The nanobody in this study covered a broad patch of aminodeoxychorismate lyase, made up of a short strand with a partly hydrophobic hollow beside it, a loop and helical turn carrying basic side chains, and the face of a helix near the C-terminus. All structures and binding effects here were computed, not measured, and may be mistaken.

Target sequence: MSEQELLAAINIPALPTLEGYLAPDTYLYPRDTSDLVFFRQAAKKMQTDIRTAWEQRAEDLAISSPAEMVNLASIIEKETAHPSDRNSVAAVFHNRLKIDMPLQTDPTVIYGMGETYRGNIRKVDLQTDTPWNTYTRRGLPATPIAMPGRAALLAAVQPAPTDALYFVSLNDGSGKSHFSNNLNAHNQAVQRYILKRP

Starting nanobody: EVQLQASGGGFVQPGGSLRLSCAASGATFSGYIMGWFRQAPGKEREFVSAITDDGDGFHYYADSVKGRFTISRDNSKNTVYLQMNSLRAEDTATYYCAWGHLSVSGPVFSYWGQGTQVTVSS

Folding the sequences together gives this model.
């Protein structure tokens, strides 16, 4: 079954691709059911998660549609290492969008590279303008770059109440990050947590 | 493609000075970070110093070199320098220049030079 046929069968006509719209769910049906039944249930869960998250959205968001919520959530999914940081990571991207600051998130560059990604991002990759490259373009990438879970969808519409524009790993094994609202504070955190380590 | 050419290493007595240079080709300095790492035989590579391209640039120094080493840049030559003063035997290592980009989540170093040997011995 092609992606287009699956999209039609699960009745998500506004969905440009399956990426970002099938819930990352570990619940599986027996293998005697058709692929269509499995995908319909995953798509129904995703539709429910999208609808309920959008209905719970905060005021004054940088995004204005469920499609943009899924798009932003796909970035939050790839950028969040620890669940307790999810809403703060969301806030960083909202704050950047509000001031027309490029998102500058490496997962969007990796997505645009597709099969050419070999484990690192080269200077040419950062400078190559693709529909997803958040270094060469402002705003959200052209499509979602991952399949966000329910928690990332909620975080995309319930950002933490912070003015942060940057984050950096604490680099202590916890997966948590330090958040900064200006470049000087960010640079000091980079020195403290990343560049002092032997 | 970015290529990094490190130079300026050599043999020096304790208390002496050396100046390392790292010229980058194929890169702009703006919006990026360049720095120095070092590796002594049998030890892991360790951070020495780095400089960003944001206004006057933010300068990073490992605790072991702070006050003795000074990092600087010349954007017209696309080159970063490391002035190393009051050198000690424990500064003996191969010094590697590195280049990276600044993501929303901090610096990511992706290019490395071949290195230049610094030997401090009486």
């Amino acid at each position: 079954m092609s992606e287009q046929e699956l999209l039609a069968a699960i009745n998500i006509p506004a969905l440009p691709t399956l990426e970002g719209y099938l819930a990352p769910d570990t619940y599986l049906y027996p293998r005697d059911t058709s692929d269509l039944v499995f995908f319909r249930q995953a798509a129904k869960k995703m539709q429910t998660d999208i609808r309920t998250a959008w209905e719970q959205r905060a005021e004054d968001l940088a995004i204005s549609s469920p499609a943009e919520m899924v798009n932003l959530a796909s970035i939050i999914e790839k950028e969040t290492a620890h669940p307790s940081d999810r809403n703060s990571v969301a806030a960083v991207f909202h704050n950047r969008l509000k001031i027309d600051m490029p998102l500058q998130t490496d997962p969007t560059v990796i997505y645009g590279m597709g099969e050419t990604y070999r484990g690192n991002i080269r200077k040419v990759d950062l400078q190559t303008d693709t529909p997803w490259n958040t270094y060469t373009r402002r705003g959200l990438p052209a499509t979602p770059i991952a399949m966000p879970g329910r928690a990332a969808l909620l975080a995309a519409v319930q950002p933490a109440p912070t003015d942060a524009l940057y984050f950096v790993s604490l680099n202590d094994g916890s997966g948590k990050s330090h958040f900064s609202n200006n470049l000087n504070a960010h640079n000091q955190a980079v020195q403290r947590y990343i560049l002092k380590r032997p | 493609e970015v290529q990094l050419q490190a130079s300026g290493g050599g043999f020096v007595q304790p208390g002496g000075s050396l100046r390392l240079s790292c010229a980058a080709s194929g890169a702009t300095f703006s919006g990026y970070i360049m720095g120095w790492f070092r590796q002594a035989p049998g030890k892991e590579r360790e951070f020495v110093s780095a400089i960003t391209d944001d206004g006057d640039g933010f300068h990073y120094y490992a605790d072991s070199v702070k006050g003795r080493f000074t990092i600087s840049r010349d954007n017209s030559k696309n080159t970063v320098y490391l002035q190393m003063n009051s050198l000690r035997a424990e500064d003996t290592a191969t010094y590697y220049c590195a280049w990276g980009h600044l993501s929303v989540s901090g610096p990511v170093f992706s290019y490395w030079g071949q290195g230049t040997q610094v030997t401090v011995s009486s």

Numbering runs sequentially along each chain, without an antibody scheme, and residues belong to the binder unless marked as the target's. At the start, CDR3 paired with the target's strand at F167, CDR2 and the framework lay along the helix around target N187, and CDR1 met target K123. Each design was compared with the template, the best sequence up to that point.

The first design combined D54T, S103P and V104A. D54 grazed target L183, and S103 grazed target Q104, D106 and Y135. V104, in CDR3, nestled against target F93, R96, Q104, T105 and F167, with backbone hydrogen bonds to Q104 and F167. The set was predicted to be harmless but no improvement, so the template stayed. A104 lost the packing and kept the hydrogen bonds. P103 met target D106, and G106 added a backbone bond to target F167, perhaps compensating.

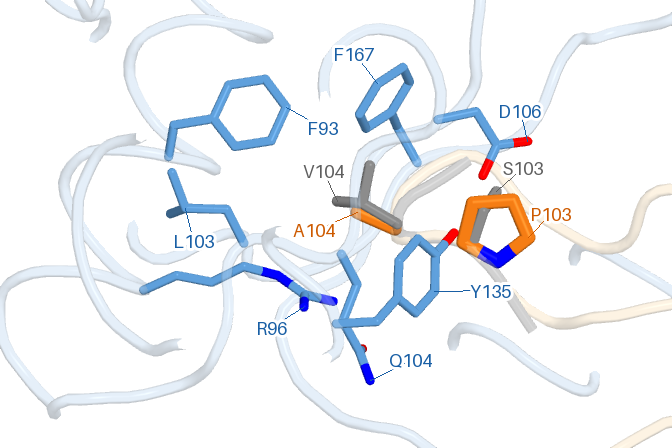
V104A and S103P near target F93, D106 and F167, with old side chains gray, new ones orange and target residues blue. Each close-up shows one of several predicted models, with close polar atoms joined by dashes; some don't hold up in repeat predictions, and the text doesn't count them.

Next came G26Y, F58L and H101G. The G26 backbone hydrogen-bonded to target K123, F58 lay on target N187, and H101 hydrogen-bonded to target D106 while touching I121, L126 and Y135. This design ranked far lower and could not be placed reliably. Glycine offers neither histidine's ring nor its polar nitrogens, a plausible cause among the three.

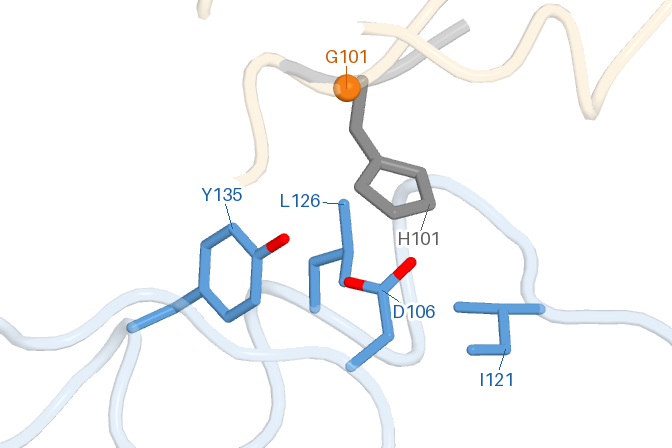
H101G beside target D106, I121, L126 and Y135.

A27F, at a CDR1 residue that brushed target K123, was then paired with F58L, at the CDR2 ring over target N187. The predicted effect was negative. F27 gained packing and a backbone bond with target K123, and L58 still reached target N187, but Y60 lost target V190. A flat ring may suit this helix better than leucine does.

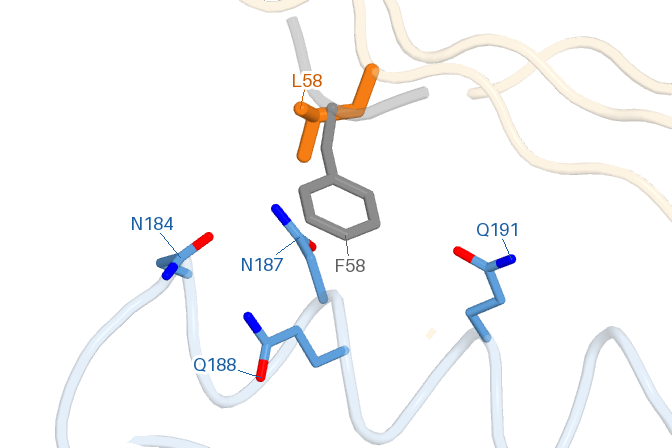
F58L near target N184, N187, Q188 and Q191.

Another design joined S103P, at the light contact with target D106, to S110F, where serine hydrogen-bonded to the backbone of target I121. It was predicted to bind much more weakly. P103 rested on target D106, and F110 traded the hydrogen bond for packing. Since S103P had been tolerated earlier, suspicion fell on the bulky phenylalanine.

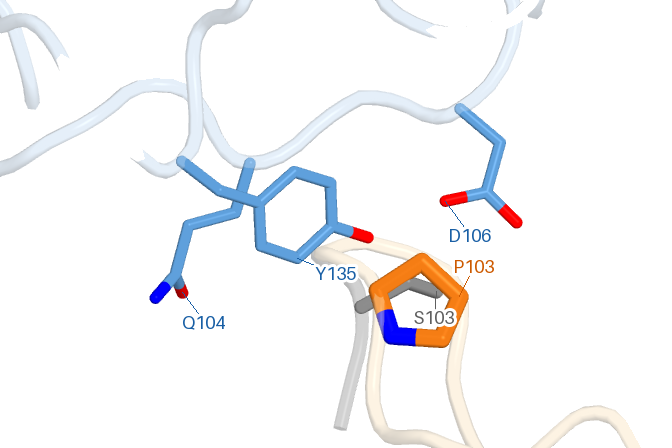
S103P beside target Q104, D106 and Y135.

F58Y, L102E and Y111S followed. F58 covered target N187, L102 skimmed target Q104 and Y135, and Y111 leaned on target R122 and bonded to the K123 backbone. The design ranked higher and became the template. Y58 extended to target Q188, E102 remained peripheral and S111 lost contact, while T28 and Y32 gained hydrogen bonds to target K123 and Q127, respectively. Tyrosine's hydroxyl may suit the amide-rich helix, though no edit was isolated.

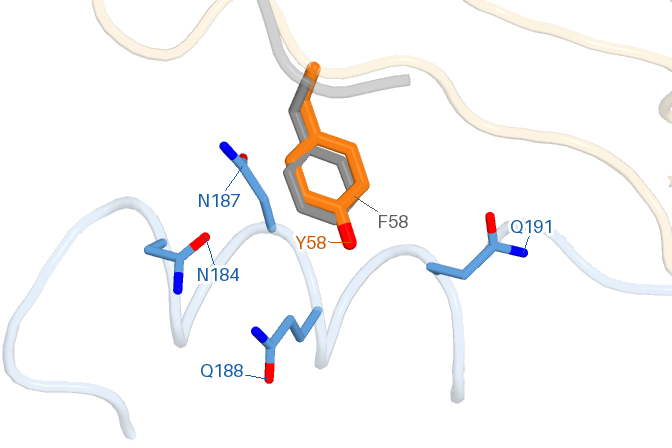
F58Y near target N184, N187, Q188 and Q191.

D54V, W99P and E102P were applied to this template. D54 and E102 made only glancing contacts, whereas W99 lay against target R122, K123 and L126. The result was far inferior by the score, with no dependable pose. Proline restricts the backbone and removes its hydrogen-bond donor, so two of them may have distorted CDR3.

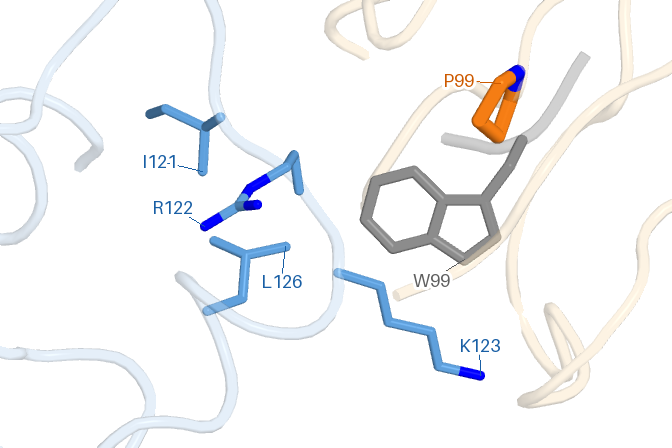
W99P near target I121, R122, K123 and L126.

The next edits were A27H, Y32R and S105I. A27 and Y32 touched target K123, Y32 also hydrogen-bonded to target Q127, and S105 sat on target F167. Predicted binding was much weaker. The pose shifted, H27 and R32 found no lasting partners, and E1, T28 and Y58 lost contacts, although I105 kept target F167. Arginine near the target's lysine may have been repelled.

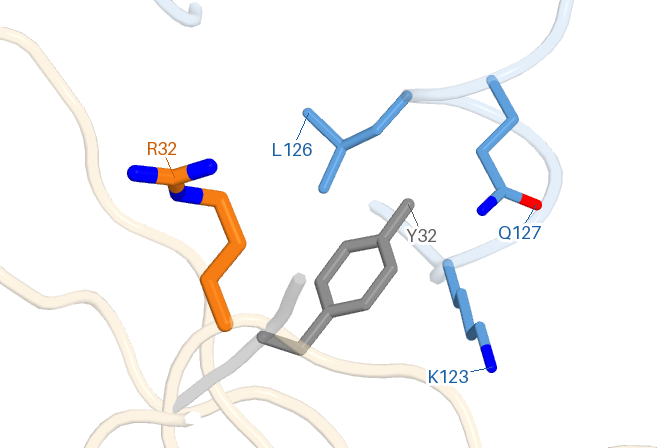
Y32R near target K123, L126 and Q127.

Y32G and W99G removed two rings that met target K123, while S105R lengthened the serine on target F167. Together they were predicted to be harmful. R105 kept that contact and formed a salt bridge and hydrogen bond with target E79, but G32 scarcely reached the target and G99 made no stable contact. The new charge pair probably could not repay the lost packing.

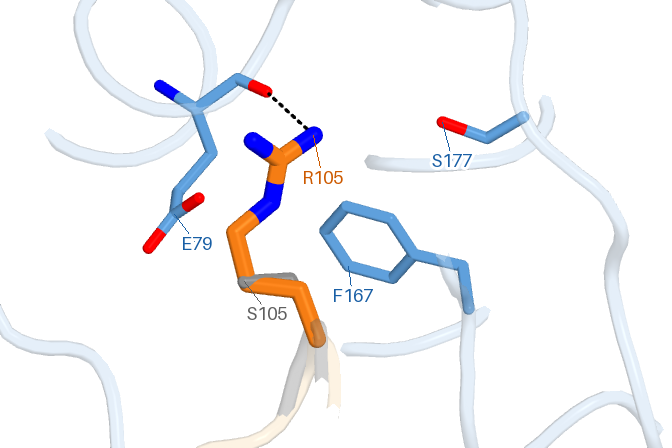
S105R beside target E79, F167 and S177.

Y32Q, G55R and G57D replaced the tyrosine that met target K123 and Q127, along with two CDR2 glycines that had no regular partners. This design was predicted to bind more tightly and was carried forward. None of the new side chains held a contact, and T28 and Y58 each lost one. However, F29 now packed on target K123 and L126, and A27 exchanged packing on K123 for a backbone bond. The benefit may have come indirectly, through CDR1 resettling.

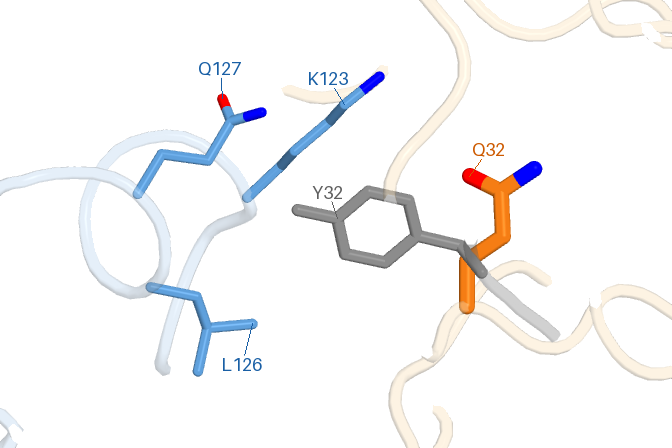
Y32Q near target K123, L126 and Q127.

F29S, Y58L and S103E came next. F29 covered target K123, L126 and Q127, Y58 covered target N187, and S103 brushed target D106. The predicted effect was strongly negative. S29 hardly touched the target, L58 kept its contact, and D56 lost target L183 and N187. E103 gained packing and a hydrogen bond but brought its charge near target E79 and D106. Repulsion and the missing rings could each have contributed.

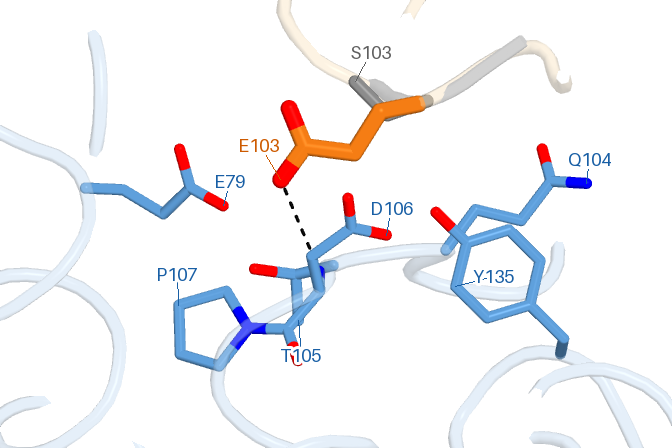
S103E near target E79, T105 and D106.

F29V, H101F and S103F then altered the ring on target L126, the histidine bonded to target D106 and the serine at the edge of that site. The design ranked far lower, and its pose was uncertain. Phenylalanine keeps a ring at 101 but cannot hydrogen-bond to aspartate. Shrinking F29 or crowding position 103 may also have mattered.

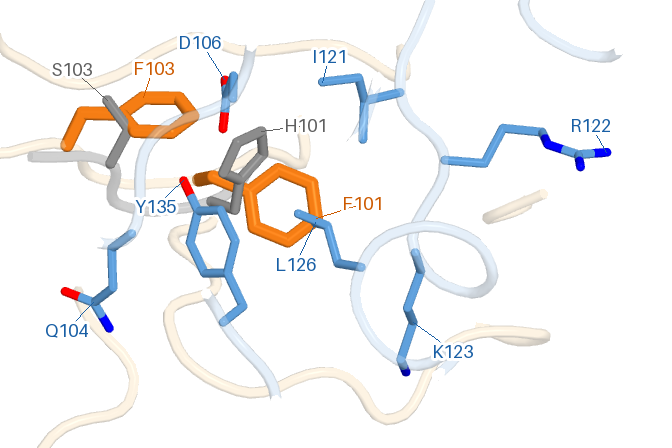
H101F and S103F, overlaid on the template's pose, near target D106, L126 and Y135.

I33M changed a CDR1 residue with no consistent contact, and G106S changed a glycine that skimmed target F167, V168 and H186. The pair was predicted to be very harmful. M33 made no contact and S106 only light ones, while F29 lost target K123 and D56 lost its helix contacts. The loop may need glycine's flexibility, but local contacts did not explain the size of the drop.

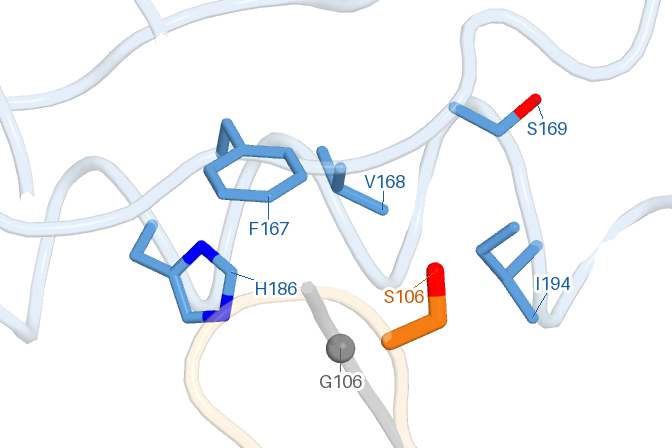
G106S near target F167, V168, S169 and H186.

T28Y and D56N were tested together. T28 grazed target K123, while D56 rested on target L183 and hydrogen-bonded to N187. The design was superior by the score and became the template. N56 preserved both interactions, Y28 had no firm partner, and S110 lost a backbone bond to target N120. A neutral amide may be easier to bury beside leucine than a carboxylate, but the contacts showed no clear gain.

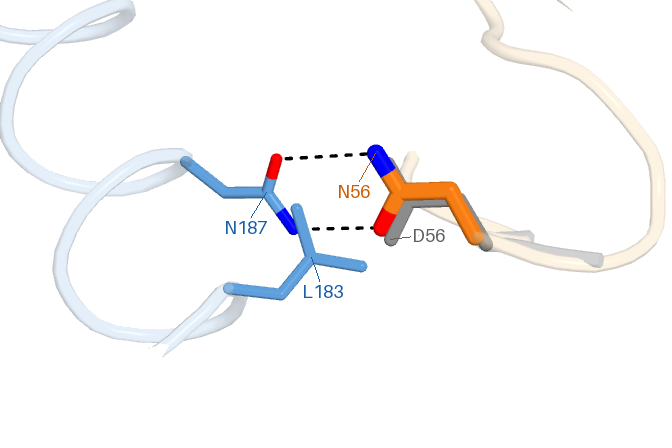
D56N beside target L183 and N187.

Y28T reverted a residue that was out of contact, in company with H101D, at the hydrogen bond to target D106, and S105N, on target F167. Much weaker binding was predicted. The pose moved: D101 formed a salt bridge with target K123 and lost D106, N105 bonded to target E79, and V2, A27 and F29 lost contacts with K123. Aspartate facing aspartate may have driven the rearrangement.

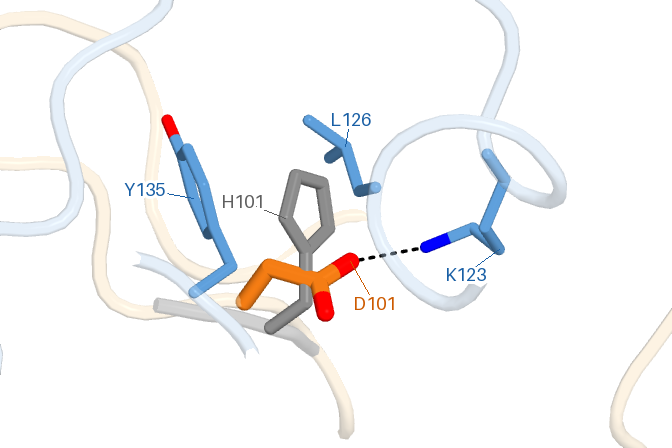
H101D near target K123, L126 and Y135, with the template overlaid on this design's pose.

S105Q, G106T and S110A involved three small CDR3 residues. S105 lay on target F167, G106 brushed the same strand, and S110 brushed target N120 and I121. The combination ranked much lower and yielded no trustworthy pose. Larger side chains at 105 and 106 may have disturbed the close approach to the strand.

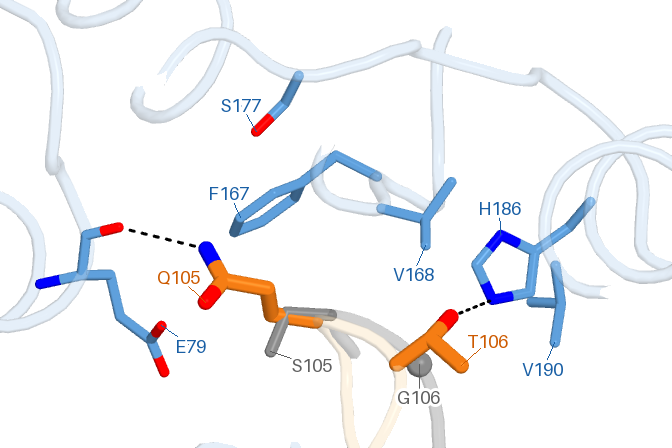
S105Q and G106T near target E79, F167, V168 and H186.

N56L, W99Y and V104F changed the amide bonded to target N187, the ring on target K123 and the valine in the hollow by target F93. The predicted harm was large, and the binder's position was unresolved. Leucine cannot supply the side-chain hydrogen bond, and phenylalanine may overfill a space that accepted valine or alanine.

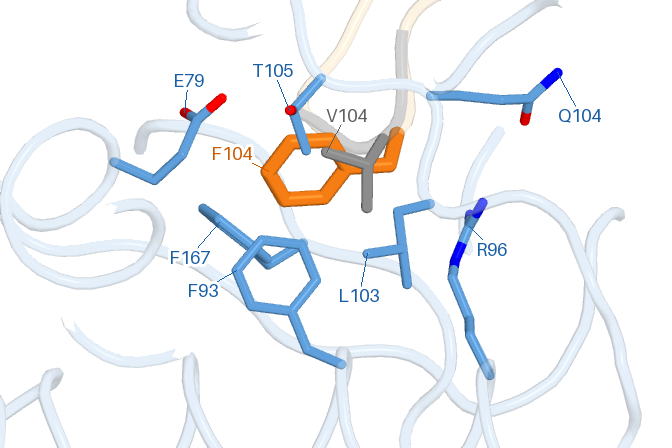
V104F near target F93, R96, T105 and F167.

Y58T and H101M replaced the ring over target N187 and the histidine that met target D106, L126 and Y135. This design was far inferior by the score and lacked a convincing pose. Threonine offers less surface than tyrosine, and methionine is a poor partner for a carboxylate, so either could have been responsible.

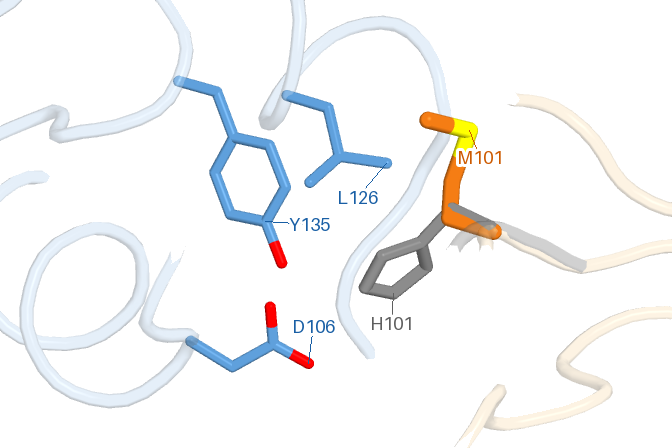
H101M, overlaid on the template's pose, beside target D106, L126 and Y135.

N56G, S103R and V104E altered the contact with target L183 and N187, the serine near target D106 and the valine in the hollow. The design was predicted to bind far more weakly. G56 lost its contacts, and R103 packed on target D106. E104 retained the backbone bonds but put a negative charge near target E79 and among aromatic rings, probably a costly setting.

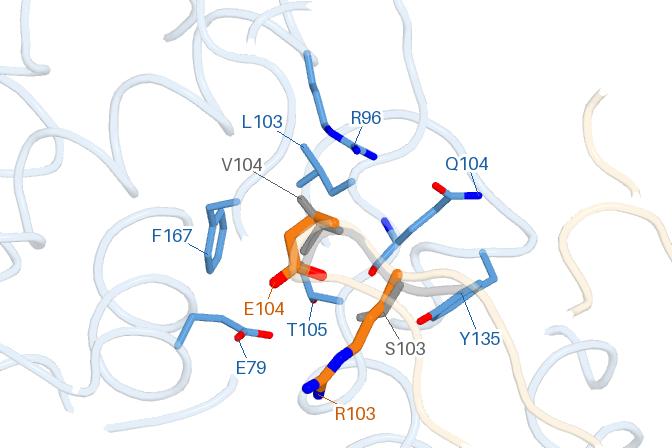
V104E and S103R near target E79, R96, Q104 and F167.

The best design overall carried T28Y, Y32Q, G55R, D56N, G57D, F58Y, L102E and Y111S. It ranked far above the start, and its interface was modelled with confidence.

Final nanobody: EVQLQASGGGFVQPGGSLRLSCAASGAYFSGQIMGWFRQAPGKEREFVSAITDDRNDYHYYADSVKGRFTISRDNSKNTVYLQMNSLRAEDTATYYCAWGHESVSGPVFSSWGQGTQVTVSS

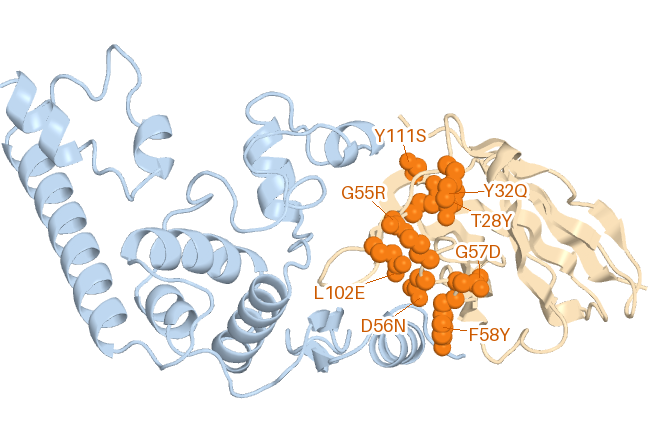
The final complex, with the target pale blue, the binder pale orange and side chains that differ from the start as orange spheres.

For this target, the predictions favor a CDR3 whose backbone pairs with target Q104 and F167, with a small nonpolar side chain at 104, serine at 105 and glycine at 106. They favor histidine at 101, which both hydrogen-bonds to target D106 and packs on L126 and Y135. Around target K123, they favor the rings of F29 and W99. Along the target helix from L183 to Q191, they favor a hydrogen-bonding residue at 56 and a ring at 58, supported by Y60 and Y61, which were never edited.

The predictions disfavor acidic side chains near target E79 and D106, added bulk at 104 to 106 or at 110, and the loss of the packing rings. New salt bridges did not rescue designs that gave up established contacts. Because the edits always came in groups, these preferences remain inferences, best supported where several different replacements pointed the same way.